# Design review: a minibinder for a Vagococcus LysR family regulator

## The starting design

The target was a LysR family transcriptional regulator from Vagococcus, possibly a single domain of it, and the binder was a 65-residue miniprotein.

Target sequence: MVVVTDHEKRFGYSLNLKLSTDKPFFGPGVIELLDRICETKSINSAAKGMGMSYNKAWRILKRAEQEIGYPLIITNIGGANGGGSIVTEEGKCLMKKYQLFQQKTYEVVDEYFNDIFAKELEW

Starting binder sequence: HEPVQTVEFSELPALMERTFREEGPAALLRLYRSAQRSPGLSSRTKYRIWRIFEPIARRAPGAFQ

A model of the two together, with the target as the first chain:
């Protein structure tokens, strides 16, 4: 198991990028939940890994499906207890689209941040 | 008790490249997931970890689809 540390303190920014309709429904938390489901094939195991209840994880996923308009999860044998779950092909595609969106956003935001705050970054 | 290896972010590109080259795509994916789930990382650092991983993973596209 590898744990990454980033001990370099520097003046910077933080950004929380989420897809939304009237409210946010898909961002870094949902991405991690889906990735853990890809790895474990279990909503319950994925939720446990993130320190959330199974019921909360289920509500998050169902809200995301409702807002995006297609299934993100297929649950088979084992039912709603988390056994036998997979991320759909549409779900994997959405994850890739979000990651590309995030990449392009951070590239531009980094550029503007460094330009606008150039004086503060010299300290 | 699974061993924990702590790695500074600055060393991660070389570690990922070596892991991919010497141990293959499945090992790279395990390293990437472990790195992403490190406690205390900012969203910016998690994005930067993905930026390191993605070009390497693209060299074996069937393994990560």
């Amino acid at each position: 198991m590898v744990v990454v540390t980033d001990h370099e303190k520097r003046f910077g920014y933080s950004l929380n990028l989420k897809l939304s309709t009237d409210k946010p429904f898909f961002g870094p938390g949902v991405i991690e939940l889906l990735d853990r489901i890809c790895e474990t094939k279990s909503i319950n195991s994925a939720a446990k890994g993130m320190g959330m209840s199974y019921n909360k994880a289920w509500r998050i996923l169902k809200r995301a499906e409702q807002e995006i308009g297609y299934p993100l999860i297929i649950t088979n044998i084992g039912g709603a207890n988390g056994g036998g779950s997979i991320v759909t092909e549409e779900g994997k595609c959405l994850m890739k689209k979000y990651q590309l969106f995030q990449q392009k956003t951070y590239e531009v935001v980094d550029e503007y941040f460094n330009d606008i705050f150039a004086k503060e970054l010299e300290w | 008790h699974e061993p924990v290896q702590t790695v500074e972010f600055s060393e991660l590109p070389a570690l990922m490249e070596r892991t991919f080259r010497e141990e293959g795509p499945a090992a790279l994916l395990r390293l990437y997931r472990s790195a992403q789930r490190s406690p205390g990382l900012s969203s910016r650092t998690k994005y930067r970890i993905w930026r390191i991983f993605e070009p390497i993973a693209r060299r074996a596209p069937g393994a990560f689809q």

The binder's strand paired with the target's N-terminal strand, M1 to T5, through backbone hydrogen bonds from binder Q5 and V7. From the binder's second helix, R33 and R37 reached an acidic patch formed by target D35 and E39. Its third helix laid R44, Y47 and W50 against the target surface around Y13, Q103 and Y106.

All structures and binding effects described here were computed, and none was measured. Each step applied one or more mutations to the running best and was compared with it. Mutations always refer to the binder.

## The strand and the flanking helices

Step 1, F9Y+S43E+Y47R, was predicted to destabilize the complex. Binder F9 had rested on target V4 and D6, and Y47 on target Q103 and Y106, while S43 only grazed the surface. The variant could not be docked with confidence, so its contacts were unknown. Trading the ring at position 47 for a charge may have cost packing, but the mutations could not be separated.

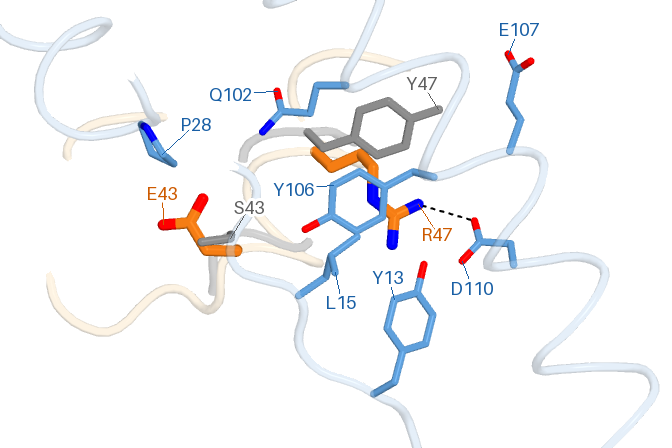
Y47R and S43E near target Y13, L15, Q102 and Y106, with old side chains gray, new ones orange and target residues blue. Here and below, any dashes link polar atoms that lie close in one sampled model; the text goes by what most predictions agree on, which may be fewer bonds.

Step 2, L41K, left predicted affinity about the same. The leucine, in a binder loop, had only brushed target V4. The lysine packed against that residue and hydrogen-bonded to its backbone, but binder S38 lost its packing on target V3 and V4. Gain and loss may have cancelled, and the starting design stayed.

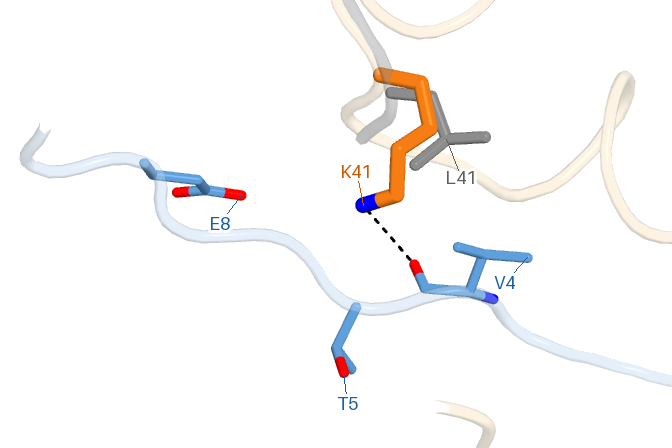
L41K beside target V4, T5 and E8.

In step 3, E8K+F9G+K46Y, predicted affinity fell sharply, and no reliable pose emerged. Binder E8 had hydrogen-bonded to target T5 and H7, whereas K46 had no lasting contact. Reversing the charge at position 8 and removing the side chain at position 9 could each have unsettled the end of the paired strand.

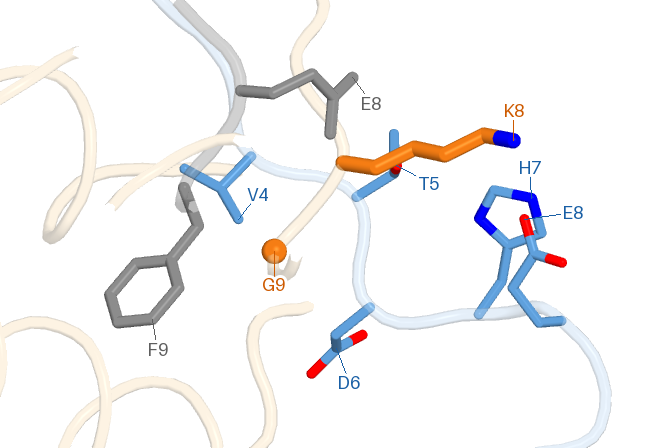
F9G and E8K along target V4 to E8.

Step 4, E2A+R33A+R48E, gave a much poorer predicted binder, with no dependable placement. Binder E2 had contacted target M1, R33 had formed a salt bridge with target D35, and R48 one with target D6. The mutations removed both positive charges and put an acid where D6 might repel it, though their separate costs were unknown.

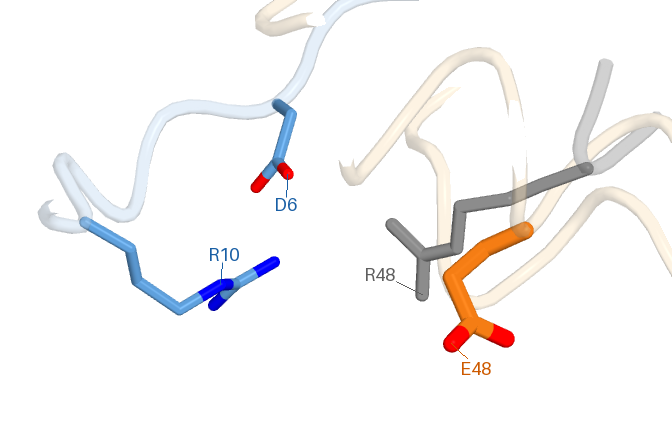
R48E with target D6 and R10.

The variant from step 5, F9W+S34Y+R44I, was predicted to bind more weakly, and its position was uncertain. Binder S34 had sat against target V2 and hydrogen-bonded to its backbone, and R44 had contacted target Y13, Y106 and D110. Larger rings at positions 9 and 34 may have crowded the target's strand, but no new contacts were available to confirm this.

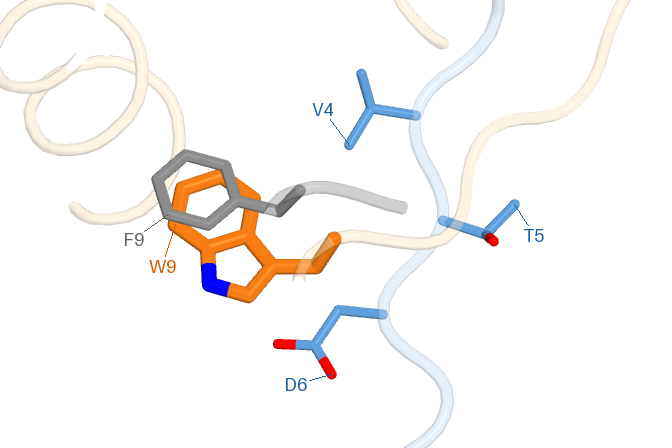
F9W near target V4, T5 and D6.

## The acidic patch and the tyrosine surface

Step 6, R37G, was predicted to destabilize the complex severely. The arginine had formed salt bridges with target D35 and E39 and lain against target R36 despite their like charges. With glycine, no trustworthy pose remained. This single mutation suggested that R37 was an anchor, although glycine may also have loosened the binder's helix.

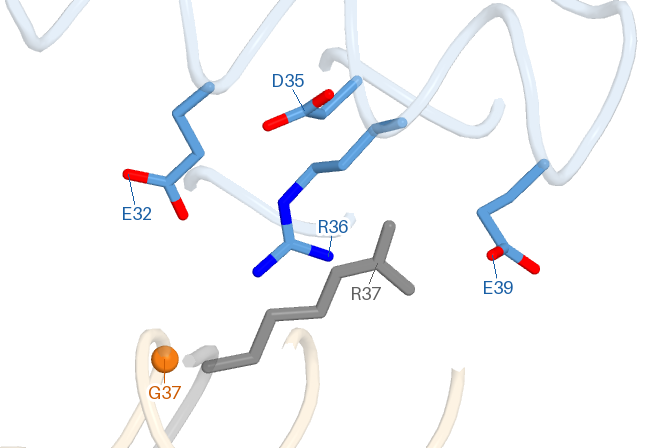
R37G facing target E32, D35, R36 and E39.

With step 7, R44L, the modelled interface improved, and the variant became the running best. Leucine kept the packing on target Y13 and Y106 while giving up the salt bridge to target D110. Elsewhere, binder L41 settled onto target V4, binder E8 gained a hydrogen bond to the backbone of target H7, and binder R48 lost its bridge to target D6. A compact hydrophobic side chain apparently suited the tyrosines better than a long charged one.

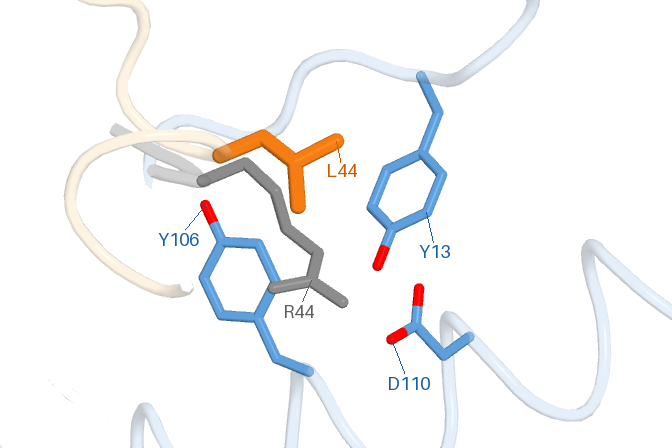
R44L with target Y13, Y106 and D110.

## Along the paired strands and their surroundings

Predicted affinity fell in step 8, P3V+L41G+I49L. At binder position 3, valine kept proline's backbone hydrogen bond to target M1. Glycine lost the packing of L41 on target V4, and leucine lost the faint touch of I49 on the same residue. Binder T45 also lost its hydrogen bond to target D6. Thinner coverage around target V4 was a plausible cause, and the mutations were dropped.

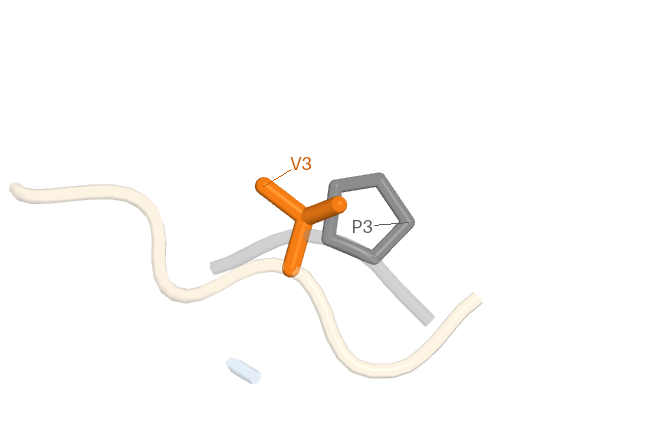
P3V, with no target residue near enough to be drawn.

Step 9, T6Y+S34Q+S43Y, was predicted to stabilize the complex, and all three mutations were carried forward. Binder Y6 packed on target V3, which threonine had hardly reached. Binder Q34 kept serine's contacts with target V2 and extended to target M1. At position 43, tyrosine exchanged serine's hydrogen bonds to target Y106 and the L15 backbone for one to target N16, and packed on target N16 and P28. Each larger side chain covered more surface, so the gain could not be assigned to any one.

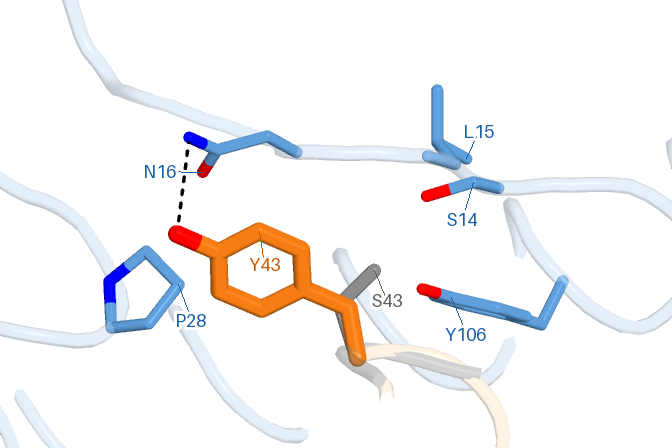
S43Y among target S14, L15, N16, P28 and Y106.

Step 10, E8P+Q34S+L44R, produced a poorer predicted binder and was set aside. Proline lost the hydrogen bonds of binder E8 to target T5 and H7, and serine no longer reached target M1. Arginine regained the bridge to target D110, while binder L41 and T45 lost their contacts with target V4 and D6. Some new packing by binder Y6 and F9 did not compensate. The result agreed with step 7's preference for leucine without isolating it.

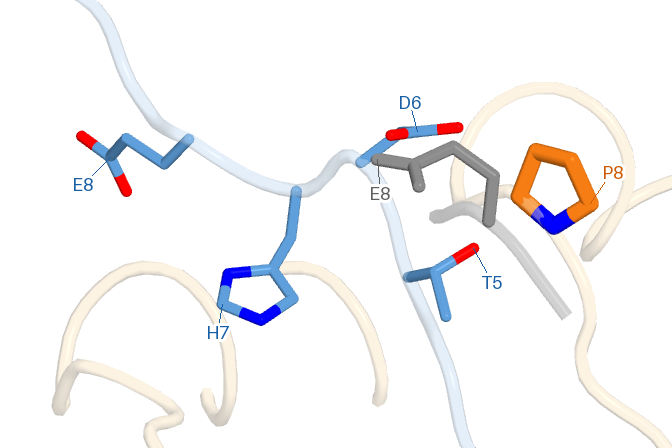
E8P beside target T5, D6, H7 and E8.

Step 11, Q5I, made no appreciable difference to predicted binding, so glutamine stayed. Both residues formed the same backbone hydrogen bonds with target M1 and V3. The position seemed to contribute through its main chain, which either side chain could support.

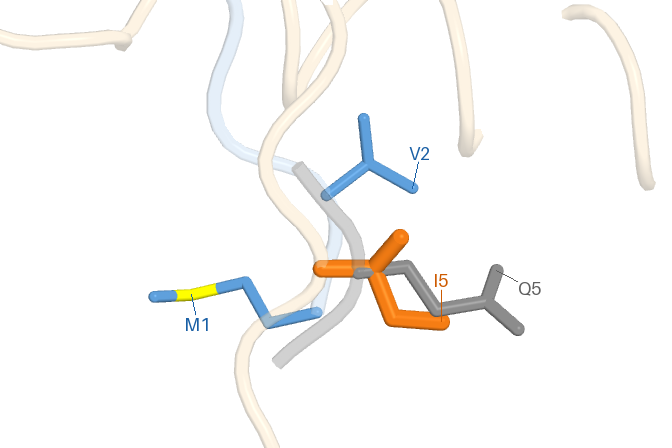
Q5I next to target M1 and V2.

Predicted affinity rose in step 12, V4E+F9L+R51E, which became the running best. Binder E4 added packing on target M1 to valine's contact with target V3. Binder L9 kept phenylalanine's contacts with target T5 and D6 and also packed on target V4, which binder L41 left. Position 51 lost a salt bridge to target E107 and placed an acid near target D110, a change that looked unfavorable. Closer packing along the strand may have outweighed it.

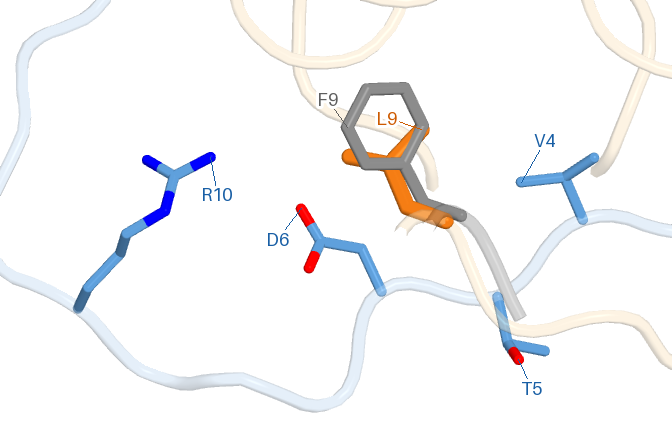
F9L with target V4, T5, D6 and R10.

The design from step 13, A35G, was predicted to bind more tightly and was carried forward. Alanine and glycine, in the binder's second helix, both only skimmed target V4. Binder L41 now packed on target V4 and T5, while binder L9 lost its packing on target V4. Removing the methyl group may have let the loop settle closer, but the contacts at position 35 itself did not explain the gain.

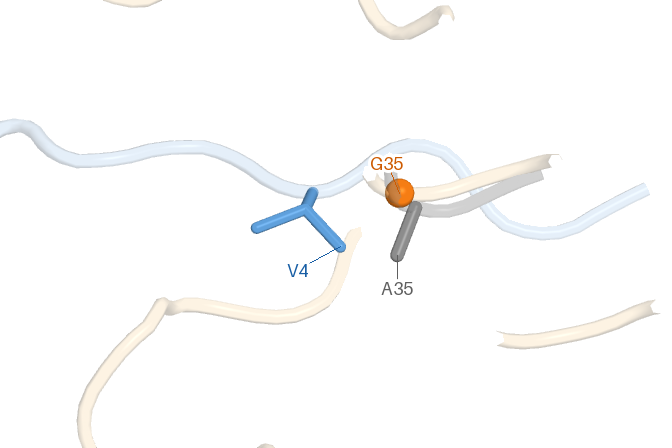
A35G near target V4.

Step 14, E4Q, left the modelled interface about as good as before, and glutamate was retained. Glutamine still packed on target V3 but no longer on target M1. Neither that contact nor the negative charge appeared to matter much.

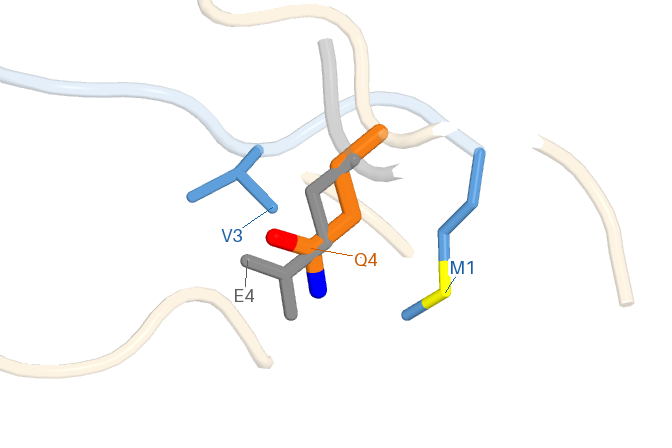
E4Q beside target M1 and V3.

In step 15, V7P+L9I+P39K, the modelled interface deteriorated badly, leaving no credible pose. Binder V7 had packed on target V2 and paired with the backbone of target V3 and T5. Binder L9 had contacted target T5 and D6, and P39 had scarcely met target V3. Proline lacks the amide hydrogen used in strand pairing, which made V7P the likeliest cause, though it was not tested alone.

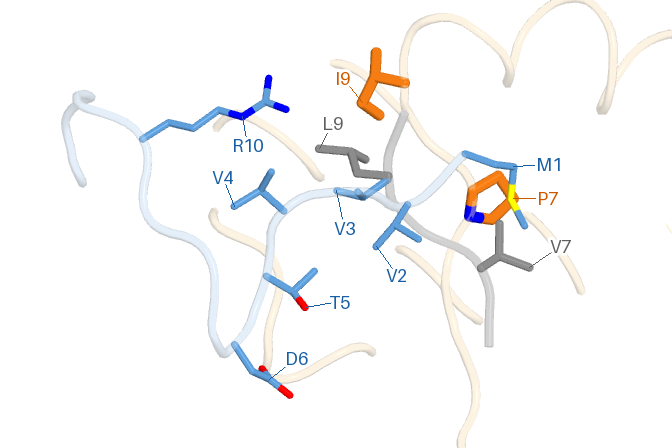
V7P and L9I along target M1 to D6, with target R10 also drawn.

## The binder's third and second helices

Step 16, L44I+W50Q+E51Y, was predicted to weaken binding greatly and was not kept. Isoleucine still packed on target Y13 and Y106. Glutamine lost tryptophan's packing on target Q99, and binder Y47 lost its contact with target Q102. Tyrosine at position 51 removed the like charge near target D110 but only grazed target E107. Loss of the broad tryptophan ring was a reasonable explanation, although isoleucine's different shape could also have contributed.

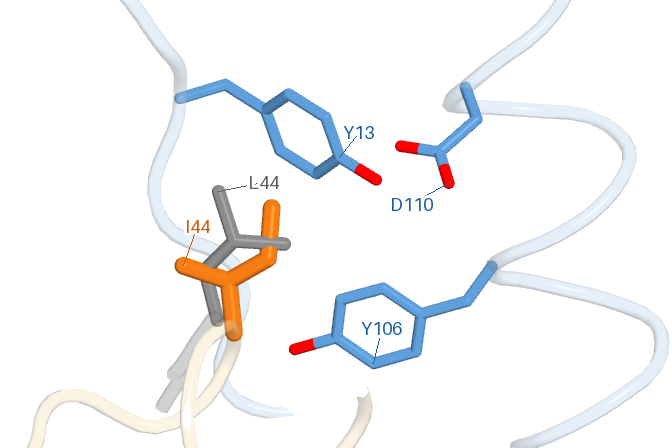
L44I with target Y13, Y106 and D110.

Predicted affinity dropped steeply in step 17, R33E, and the running best stood. Arginine had bridged to target D35 and packed on target E39, whereas glutamate made no lasting contact. Binder R37 lost its own bridge to target D35, and binder V7 lost a hydrogen bond to target T5. New packing by binder Y43 and Y47 on the target helix bearing Y106 did not make up for this.

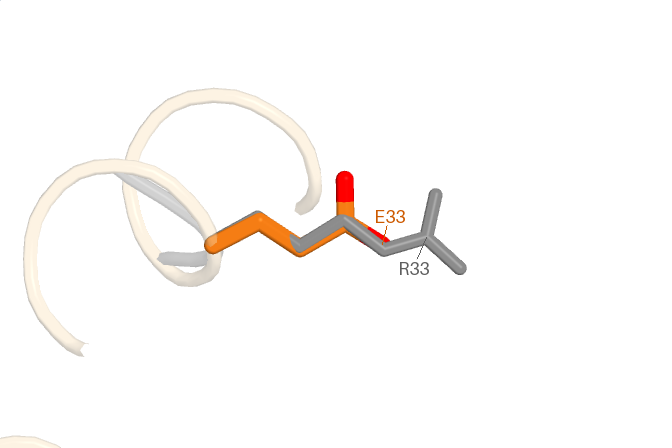
R33E, with the old binder laid onto the new pose and no target residue close enough to be drawn.

Step 18, R33S, likewise gave a far poorer predicted binder and was dropped. Serine held neither of arginine's contacts with target D35 and E39. Binder V7 again lost a hydrogen bond to target T5, and binder Y43 lost contacts with target L15 and N16. Because a neutral residue was also so costly, the absence of arginine's reach and positive charge explained both steps better than repulsion alone.

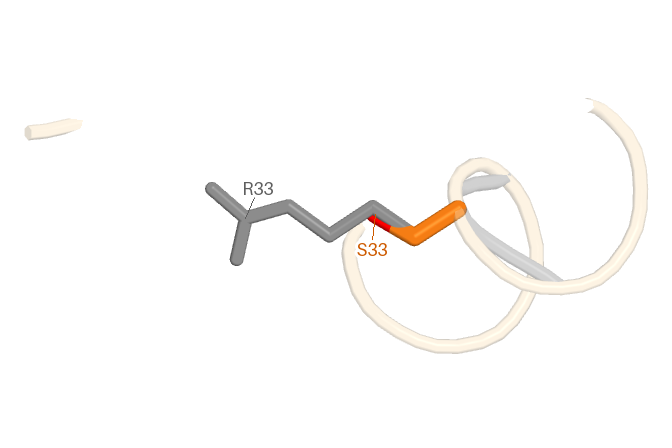
R33S, with the old binder laid onto the new pose and no target residue within drawing range.

## The final design and what the target wants

The best design was that of step 13, carrying V4E+T6Y+F9L+S34Q+A35G+S43Y+R44L+R51E. It was a far better predicted binder than the start, and its interface was modelled with confidence.

Final binder sequence: HEPEQYVELSELPALMERTFREEGPAALLRLYRQGQRSPGLSYLTKYRIWEIFEPIARRAPGAFQ

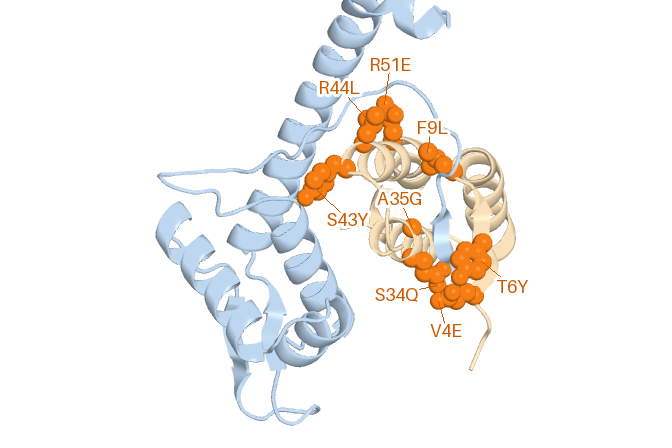
The whole final complex, with the target pale blue, the binder pale orange and side chains that differ from the start as orange spheres.

The predictions most clearly favored arginines at binder positions 33 and 37, facing target D35 and E39. Every single mutation of either was very costly. On target Y13 and Y106, they preferred leucine at binder position 44, even at the price of a salt bridge to target D110. Rings at binder positions 43, 47 and 50 covered the neighboring target surface around N16, P28 and Q99 to Y106, though their value was seen only in combined mutations.

Along target M1 to T5, the predictions favored an intact partner strand with close packing around it. Binder position 5 accepted glutamine or isoleucine, and position 4 glutamate or glutamine. Glycine outperformed alanine at position 35, and nearby position 41 tolerated leucine or lysine against target V4. Binder Y6, L9 and Q34 arrived in successful combinations, and E8 supplied hydrogen bonds to target T5 and H7.

The predictions argued most firmly against removing the arginines at the acidic patch. On the weaker evidence of combined mutations, they also argued against proline at binder positions 7 and 8, glycine at 9 or 41, added aromatic bulk at 9 and 34, and loss of the rings at 47 and 50.